The target is Immunity protein 30 from Pseudomonas. Its binding site is a helical surface where many acidic side chains lie among aromatic rings, small residues and a few basic groups.

Target sequence: MNRTEEELREEVANLGDYDAAAEALRQLKHLNKAVAEHLAVDILRSNKGDEYFQASAFETLYSMNFHKGIELIRNPPECLNTATLSTMIECITEDSGIAMDRPEVLEAAKILKEIIRHLDAEKNLRMKGTIDWFLETYPNIRAFQQHR

The starting design is a helical minibinder of 94 residues: MSEEDALRMALHRLERLQARGEEVLQGPPADQKAMKRVFKNIADSLKTLPGSPDARDTVAQLEILEELVGEEVLEFLKEAIKDVEAAWKRARRA

This is the structural model for those sequences.
């Protein structure tokens, strides 16, 4: 049974079950993209739910509106958690293999590289696989954009 | 990194791939290669956890996912997510 937009909005807002809320947000993007974008930004800027709910909100936002996802990388929430940061890095790494003709990807990659450079050892270790893949990919992102 | 944290991060990354799965399979070969790289990176991260039968089981599932093609990836990924979620819940209770 398909839930209505109102039911999905209530599930996102309730936060009684973060996994259910994240799924409701993903479903909502197919019914009302503008509302889903607003809720995703609000979740991230207001630090709602746990870090994995916030990371899911970022993924959903990035899939709906690349430019708003990039803007959040440019101006991240004050308290940027590790799961969300890891998801940002993954999104840019994956997009560099798909959409290398987007100059915004290089700008975001430069910002993420700078954030990574200042990570403490505990956070670096937690994201090691994600960081290693990104750093392997970064020279290609940079070379592609410089030769366009 | 604790077993609970590692399994929760793996779960998140797999759910992320599941959400994109149809798009990835219908897209260019580079998309599918990127997906396989994520499976490998998760497995490599979990291999660093000593003494975790659930991490070893998860690595085995990820290694299968690295070899599957087509729609079989999505079907197996769905089952792997269920198993990883259960493993995470066990680690959380310990």
């Amino acid at each position: 049974m398909n839930r209505t937009e109102e039911e999905l909005r209530e599930e996102v807002a309730n936060l009684g079950d973060y996994d259910a809320a994240a799924e409701a947000l993903r479903q909502l993007k197919h019914l009302n993209k503008a509302v889903a974008e607003h809720l995703a930004v609000d979740i991230l800027r207001s630090n709602k739910g746990d870090e994995y709910f916030q990371a899911s909100a970022f993924e959903t936002l990035y899939s709906m509106n690349f430019h708003k996802g990039i803007e959040l990388i440019r101006n991240p929430p004050e308290c940027l958690n590790t799961a969300t940061l890891s998801t940002m890095i993954e999104c840019i790494t994956e997009d560099s293999g798909i959409a290398m003709d987007r100059p915004e990807v290089l700008e975001a990659a430069k910002i993420l590289k700078e954030i990574i450079r200042h990570l403490d050892a505990e956070k670096n270790l937690r994201m090691k696989g994600t960081i290693d893949w990104f750093l392997e990919t970064y020279p290609n992102i940079r070379a592609f954009q410089q030769h366009r | 990194m604790s077993e609970e944290d590692a399994l929760r991060m793996a779960l998140h990354r797999l759910e992320r791939l599941q959400a994109r799965g149809e798009e990835v399979l219908q897209g260019p070969p580079a998309d599918q290669k990127a997906m396989k790289r994520v499976f490998k990176n998760i497995a490599d991260s979990l291999k660093t956890l000593p003494g975790s039968p659930d991490a070893r089981d998860t690595v085995a599932q990820l290694e299968i996912l690295e070899e599957l093609v087509g729609e079989e990836v999505l079907e197996f990924l769905k089952e792997a997510i269920k198993d990883v979620e259960a493993a995470w819940k066990r680690a959380r209770r310990a």

All structures and binding effects described here are computed predictions, and none has been measured. Each design makes one mutation in the baseline, meaning the best binder so far, and is compared with it.

What does aspartate in place of the binder's Ala19 do?

Prediction: The mutation is predicted to be strongly deleterious. Ala19, in helix 1, only grazes target Arg26, and the aspartate design cannot be placed reliably on the target. So slight a contact does not explain the loss.

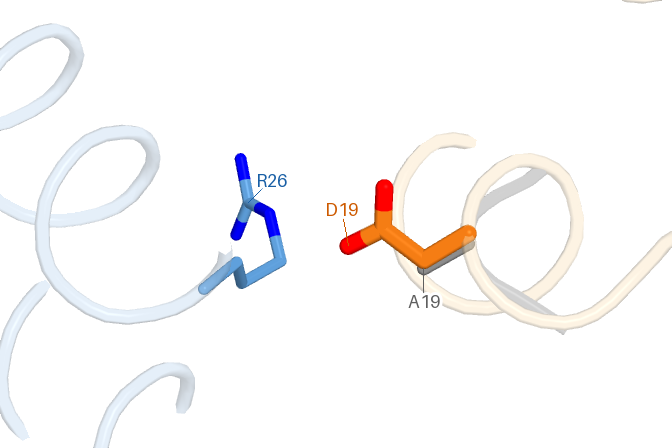
Aspartate (orange) in place of Ala19 (gray), overlaid on the baseline pose, with target Arg26 (blue). These views use one predicted model apiece and draw its polar contacts as dashes; the discussion ignores those that don't recur across predictions.

How does the binder fare with arginine in place of Met9?

Prediction: It is far less likely to bind, by the model. Met9, in helix 1, rests against target Tyr52, Ala83 and Arg126. Arginine yields no dependable pose, perhaps because it brings a positive charge into a largely nonpolar contact beside another arginine.

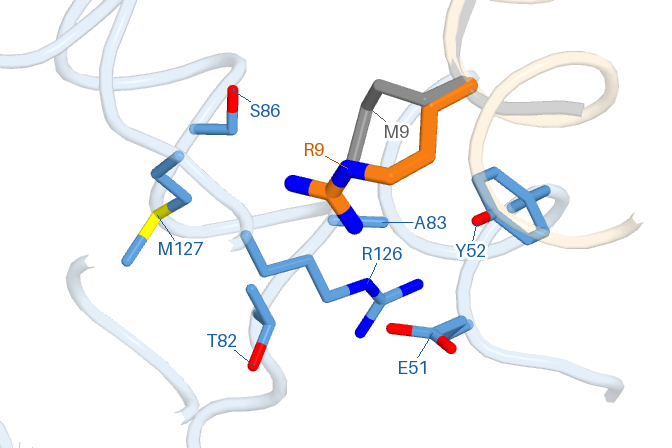
Arginine in place of Met9, overlaid on the baseline pose, with target Tyr52, Ala83 and Arg126.

What follows from proline in place of the binder's Arg8?

Prediction: The modelled interaction gets weaker. Arg8 forms a salt bridge with target Asp19 and leans on target Tyr52. The new design's placement is uncertain, but proline cannot supply that charge and may also distort helix 1.

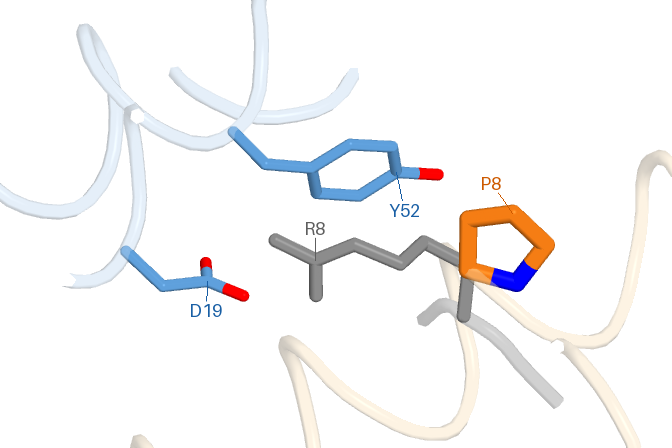
Proline in place of Arg8, overlaid on the baseline pose, with target Asp19 and Tyr52.

What happens with phenylalanine in place of the binder's Val24?

Prediction: This design is a far better predicted binder and becomes the baseline. Val24, in helix 1, has no lasting contact with the target, whereas phenylalanine reaches target Glu94. Binder Arg20 also gains a salt bridge to target Asp95, while binder Asp31 leaves target Ile98. The ring probably extends the packed surface across a gap that valine cannot span.

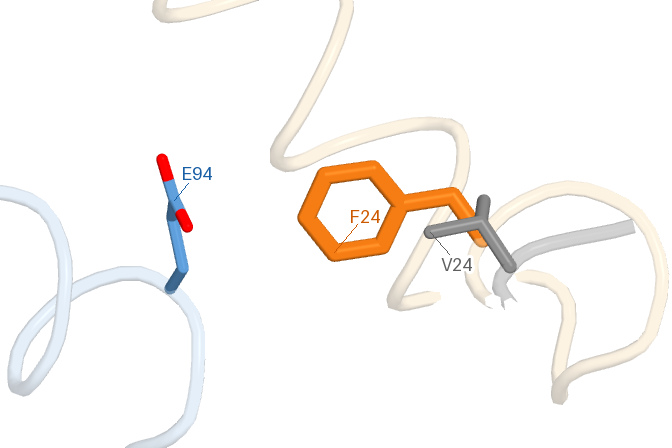
Phenylalanine in place of Val24, with target Glu94.

How does phenylalanine in place of Arg37 affect the binder?

Prediction: The modelled interaction gets much weaker. Arg37, in helix 2, lies against target Trp133 and pairs with target Glu136. Phenylalanine keeps the tryptophan contact but loses the salt bridge, suggesting that packing alone is not enough here.

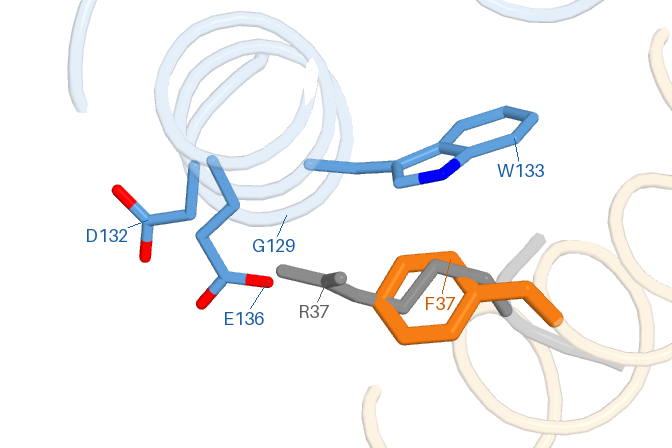
Phenylalanine in place of Arg37, with target Trp133 and Glu136.

What is the effect of glycine in place of the binder's Met1?

Prediction: The design is a poorer predicted binder. From the terminal loop, Met1 touches target Arg126 and makes a backbone hydrogen bond to target Glu122. Glycine holds neither contact, and binder Ala34 loses its packing against target Glu94. Without a side chain to anchor it, the terminus may be too mobile.

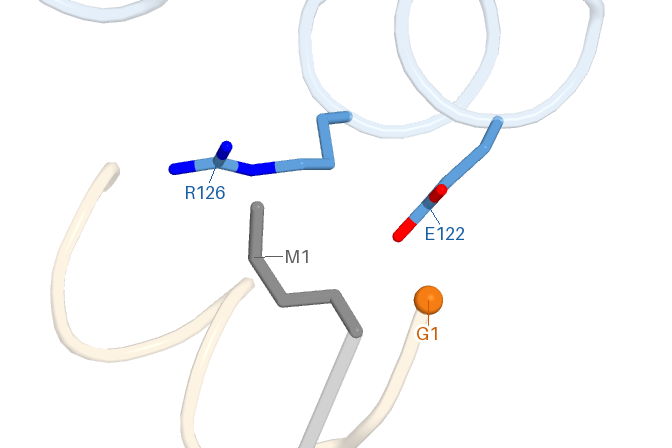
Glycine in place of Met1, with target Glu122 and Arg126.

What comes of histidine in place of the binder's Met9?

Prediction: Binding becomes far less likely, by the model. In this baseline, Met9 nestles among target Tyr52, Thr82 and Ala83. No trustworthy pose emerges with histidine, whose rigid, polar ring may be a poor match for a space that suits a flexible, nonpolar chain.

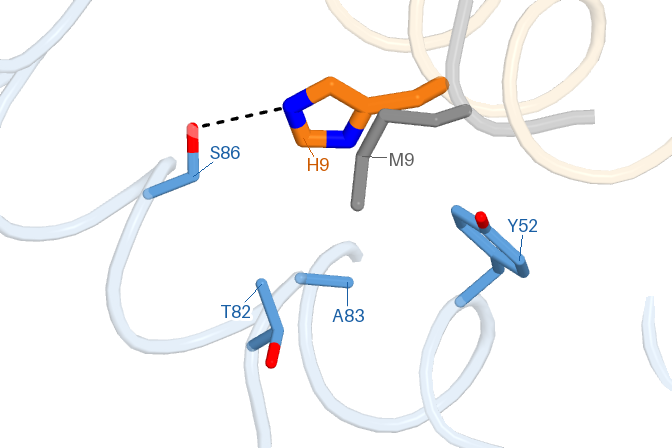
Histidine in place of Met9, with target Tyr52, Thr82 and Ala83.

How does the binder respond to tyrosine in place of Arg13?

Prediction: The mutation is predicted to be highly deleterious. Arg13, in helix 1, makes a salt bridge to target Glu90 and a hydrogen bond to target Thr130. Tyrosine touches and hydrogen bonds to Glu90 but cannot balance its charge. The surroundings shift too: binder Met9 and His12 lose contacts, and binder Glu15 approaches the like-charged target Asp19. A new salt bridge from binder Arg8 to target Asp50 apparently does not compensate.

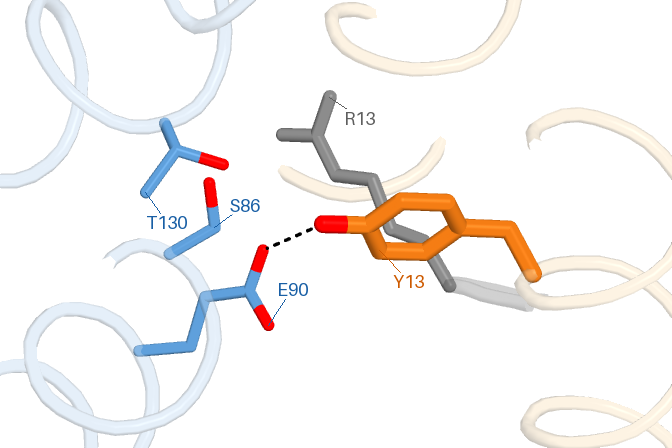
Tyrosine in place of Arg13, with target Glu90 and Thr130.

What does phenylalanine in place of the binder's Met9 do?

Prediction: The result is a much poorer predicted binder. The ring keeps methionine's contacts with target Tyr52 and Ala83 and exchanges Thr82 for Ser86 and Arg126, while binder Ala34 parts from target Glu94. These contacts do not readily explain the loss, though the ring may fit less comfortably than a slender chain.

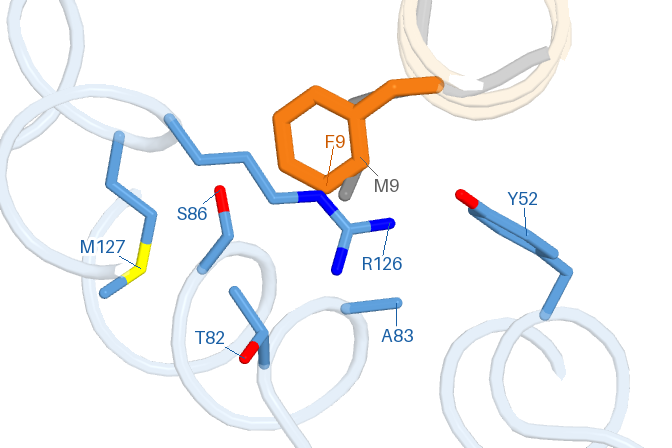
Phenylalanine in place of Met9, with target Tyr52, Thr82, Ala83, Ser86 and Arg126.

What happens with tyrosine in place of the binder's His12?

Prediction: The modelled interaction weakens sharply. His12, in helix 1, sits against target Tyr52 and Ala55 and hydrogen bonds to target Thr87. Tyrosine retains all this, adding contact with target Ser56 and a hydrogen bond to the Ala55 backbone. However, binder Arg20 loses its salt bridge to target Asp95, and binder Arg16 and Ala34 lose packing. The larger ring may gain locally while displacing the rest of the interface.

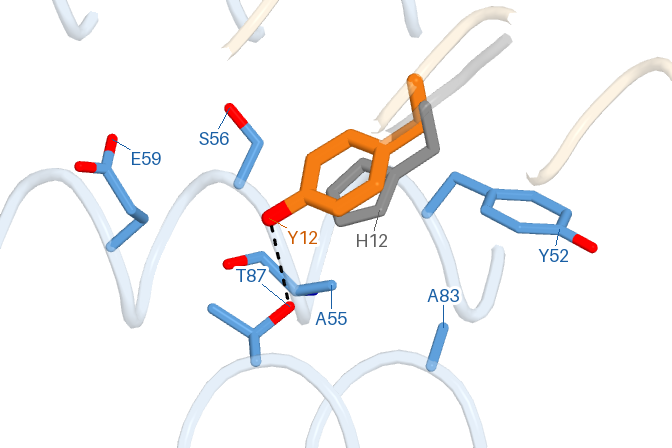
Tyrosine in place of His12, with target Tyr52, Ala55, Ser56 and Thr87.

And what of asparagine in place of the binder's His12?

Prediction: This design is much less likely to bind, by the model. It has no reliable pose from which to read contacts. Asparagine could in principle hydrogen bond to target Thr87, but it probably cannot reproduce the fit of histidine's compact ring against target Tyr52 and Ala55.

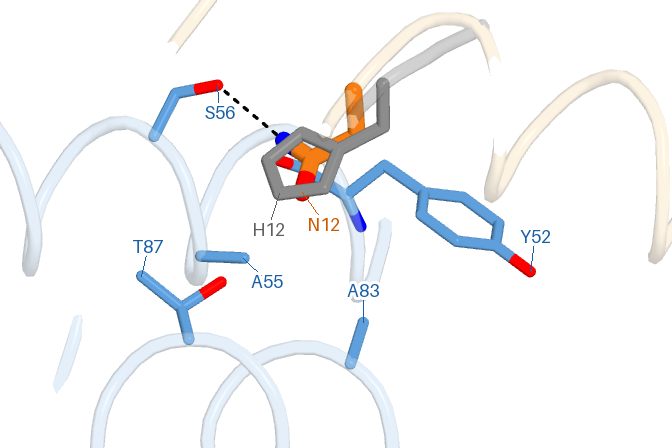
Asparagine in place of His12, with target Tyr52, Ala55 and Thr87.

How does the binder fare with serine in place of Arg8?

Prediction: A strongly deleterious effect is predicted. The binder's position becomes uncertain, and a short, uncharged serine is unlikely to replace either the salt bridge to target Asp19 or the packing against target Tyr52. Together with the proline result, this suggests that the arginine side chain itself matters.

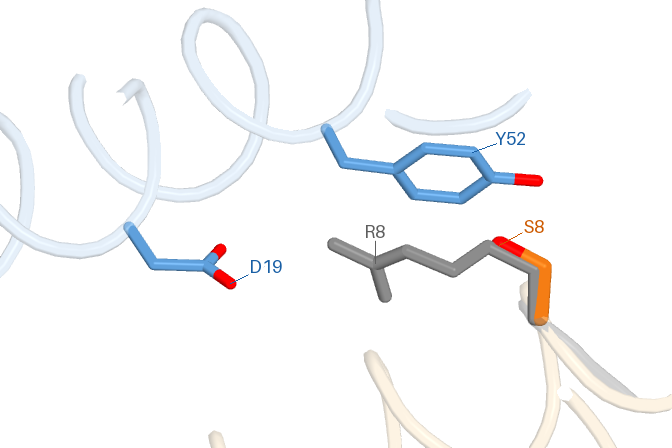
Serine in place of Arg8, overlaid on the baseline pose, with target Asp19 and Tyr52.

What follows from tryptophan in place of the binder's Val38?

Prediction: The design is a far poorer predicted binder. Both side chains touch target Glu94 and Trp133 from helix 2. With tryptophan, binder Asn41 also reaches Trp133, but binder Arg16 shifts its packing from target Glu90 to Thr87, binder Arg20 loses target Asp95, and binder Ala34 loses Glu94. The added bulk seems to unsettle its neighbours.

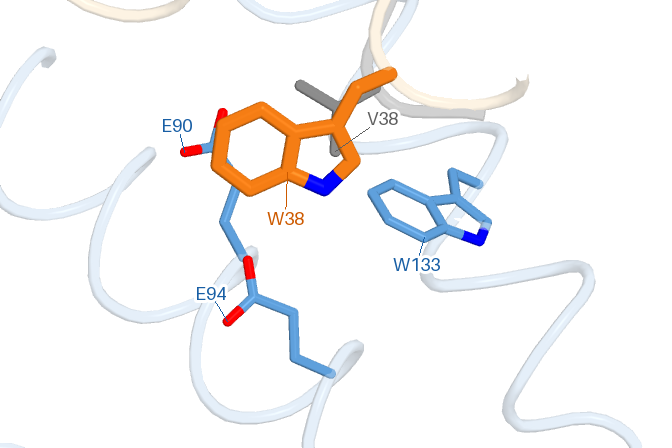
Tryptophan in place of Val38, with target Glu90, Glu94 and Trp133.

What about lysine in place of the binder's Val38?

Prediction: The modelled interaction becomes far weaker. Lysine forms a salt bridge with target Glu94 but gives up valine's packing there and on target Trp133. Farther away, binder Arg8 loses its pairing with target Asp19, and binder His12 loses target Ala55 and Thr87. The new charge pair appears to be a poor exchange for a snug nonpolar fit.

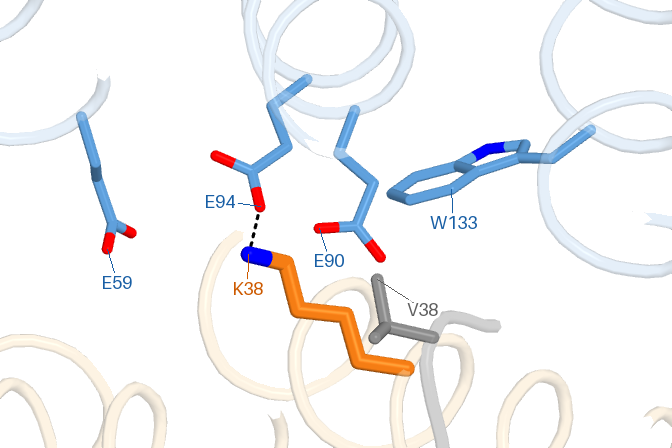
Lysine in place of Val38, with target Glu59, Glu90, Glu94 and Trp133.

How does isoleucine in place of Met9 affect the binder?

Prediction: The mutation is predicted to be severely deleterious. Methionine's packing against target Tyr52, Thr82 and Ala83 gives way to an uncertain pose. Isoleucine is also nonpolar, but it is shorter and branches near the backbone. With the arginine, histidine and phenylalanine results, this points to a need for methionine's shape as well as its hydrophobicity.

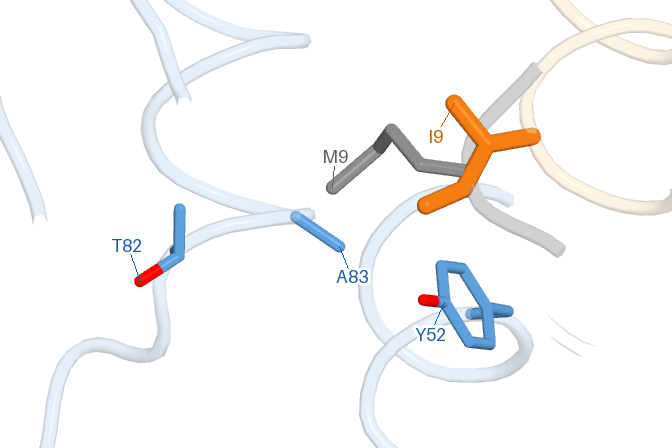
Isoleucine in place of Met9, with target Tyr52, Thr82 and Ala83.

What does aspartate in place of Ala19 do in the binder that carries Phe24?

Prediction: Here it is predicted to be beneficial, and the design becomes the baseline. Alanine makes no consistent target contact, while aspartate lies near the like-charged target Glu59, so the contacts do not explain the gain. The same mutation is strongly disfavored in the starting design. Perhaps Phe24 steadies the interface enough to accommodate it.

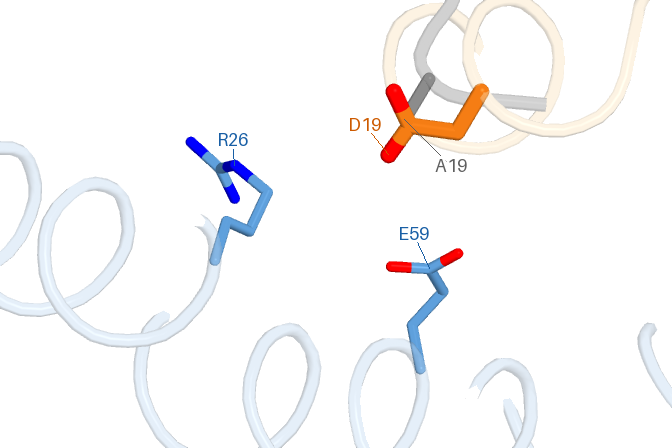
Aspartate in place of Ala19, with target Arg26 and Glu59.

What comes of tyrosine in place of the binder's Asp31?

Prediction: The modelled interaction gets stronger, and the mutation joins the baseline. Asp31, in helix 2, only brushes target Glu94, whereas tyrosine lies against target Asp95 and hydrogen bonds to it. Binder Asp19 also gains a salt bridge with target Lys29. A neutral hydrogen bond donor plausibly suits this acidic patch better than another negative charge.

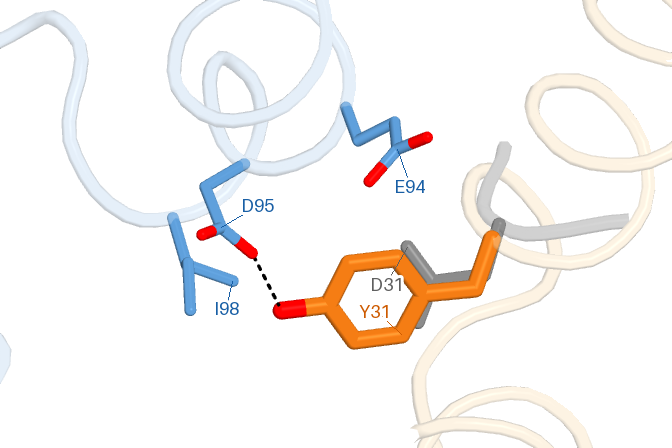
Tyrosine in place of Asp31, with target Glu94, Asp95 and Ile98.

What is the effect of serine in place of the binder's Trp88?

Prediction: The mutation is predicted to be about neutral, and the baseline keeps tryptophan. Trp88, in helix 4, scarcely reaches target Asp19, and serine makes no persistent contact. Binder Arg8 gains a salt bridge to target Asp50 and binder His12 a hydrogen bond to target Ser56, while binder Arg16 loses contact with target Cys91 and binder Arg20 its pairing with target Glu94. These shifts may roughly cancel.

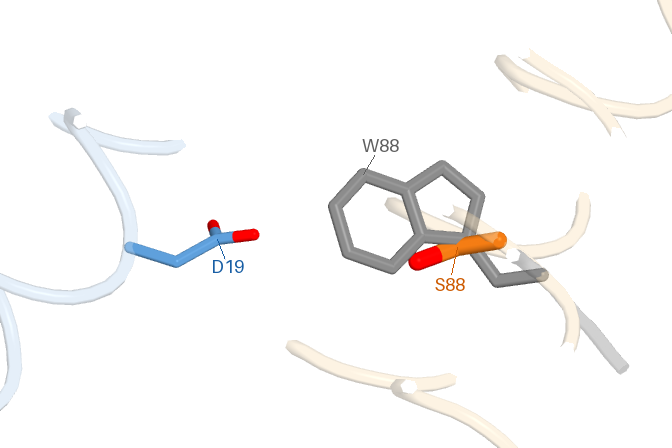
Serine in place of Trp88, with target Asp19.

The best design overall carries phenylalanine in place of Val24, aspartate in place of Ala19 and tyrosine in place of Asp31. It is a far better predicted binder than the start, and its interface is modelled with confidence.

Final sequence: MSEEDALRMALHRLERLQDRGEEFLQGPPAYQKAMKRVFKNIADSLKTLPGSPDARDTVAQLEILEELVGEEVLEFLKEAIKDVEAAWKRARRA

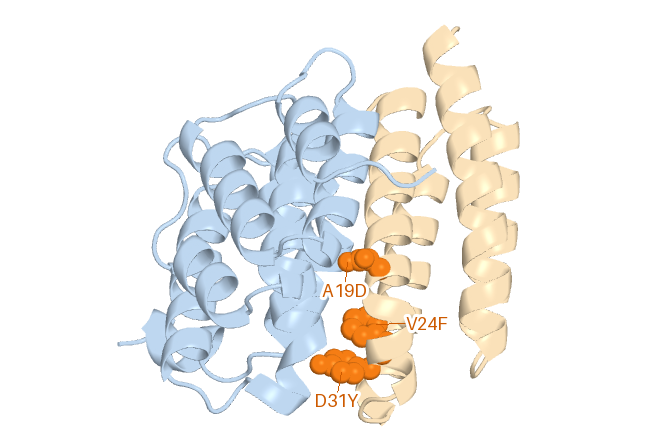
The final complex, with the target pale blue, the binder pale orange, and binder Asp19, Phe24 and Tyr31 as orange spheres.

The predictions favor a binder that meets this acidic site with arginines. From helix 1, Arg8 pairs with target Asp19 and Arg13 with target Glu90, and from helix 2, Arg37 pairs with target Glu136. Every uncharged replacement tried at these positions weakens predicted binding. Binder Arg16 and Arg20 extend the network across target Glu90, Glu94 and Asp95, although no mutation tests them directly.

Among these charges, the model prefers side chains of closely matched size: flexible Met9 against target Tyr52 and Ala83, compact His12 hydrogen bonded to target Thr87, and small, nonpolar Val38 against target Trp133. At the terminus, it prefers Met1, resting on target Arg126, to glycine. Aromatic rings are favored at binder positions 24 and 31, where the original residues make little contact and a ring can reach target Glu94 or Asp95. Aspartate at binder position 19 is favored only with Phe24 already present.

The predictions argue against proline at binder position 8, positive charge at 9 or 38, and large rings at 9, 12 or 38, even when the replacement makes new contacts of its own.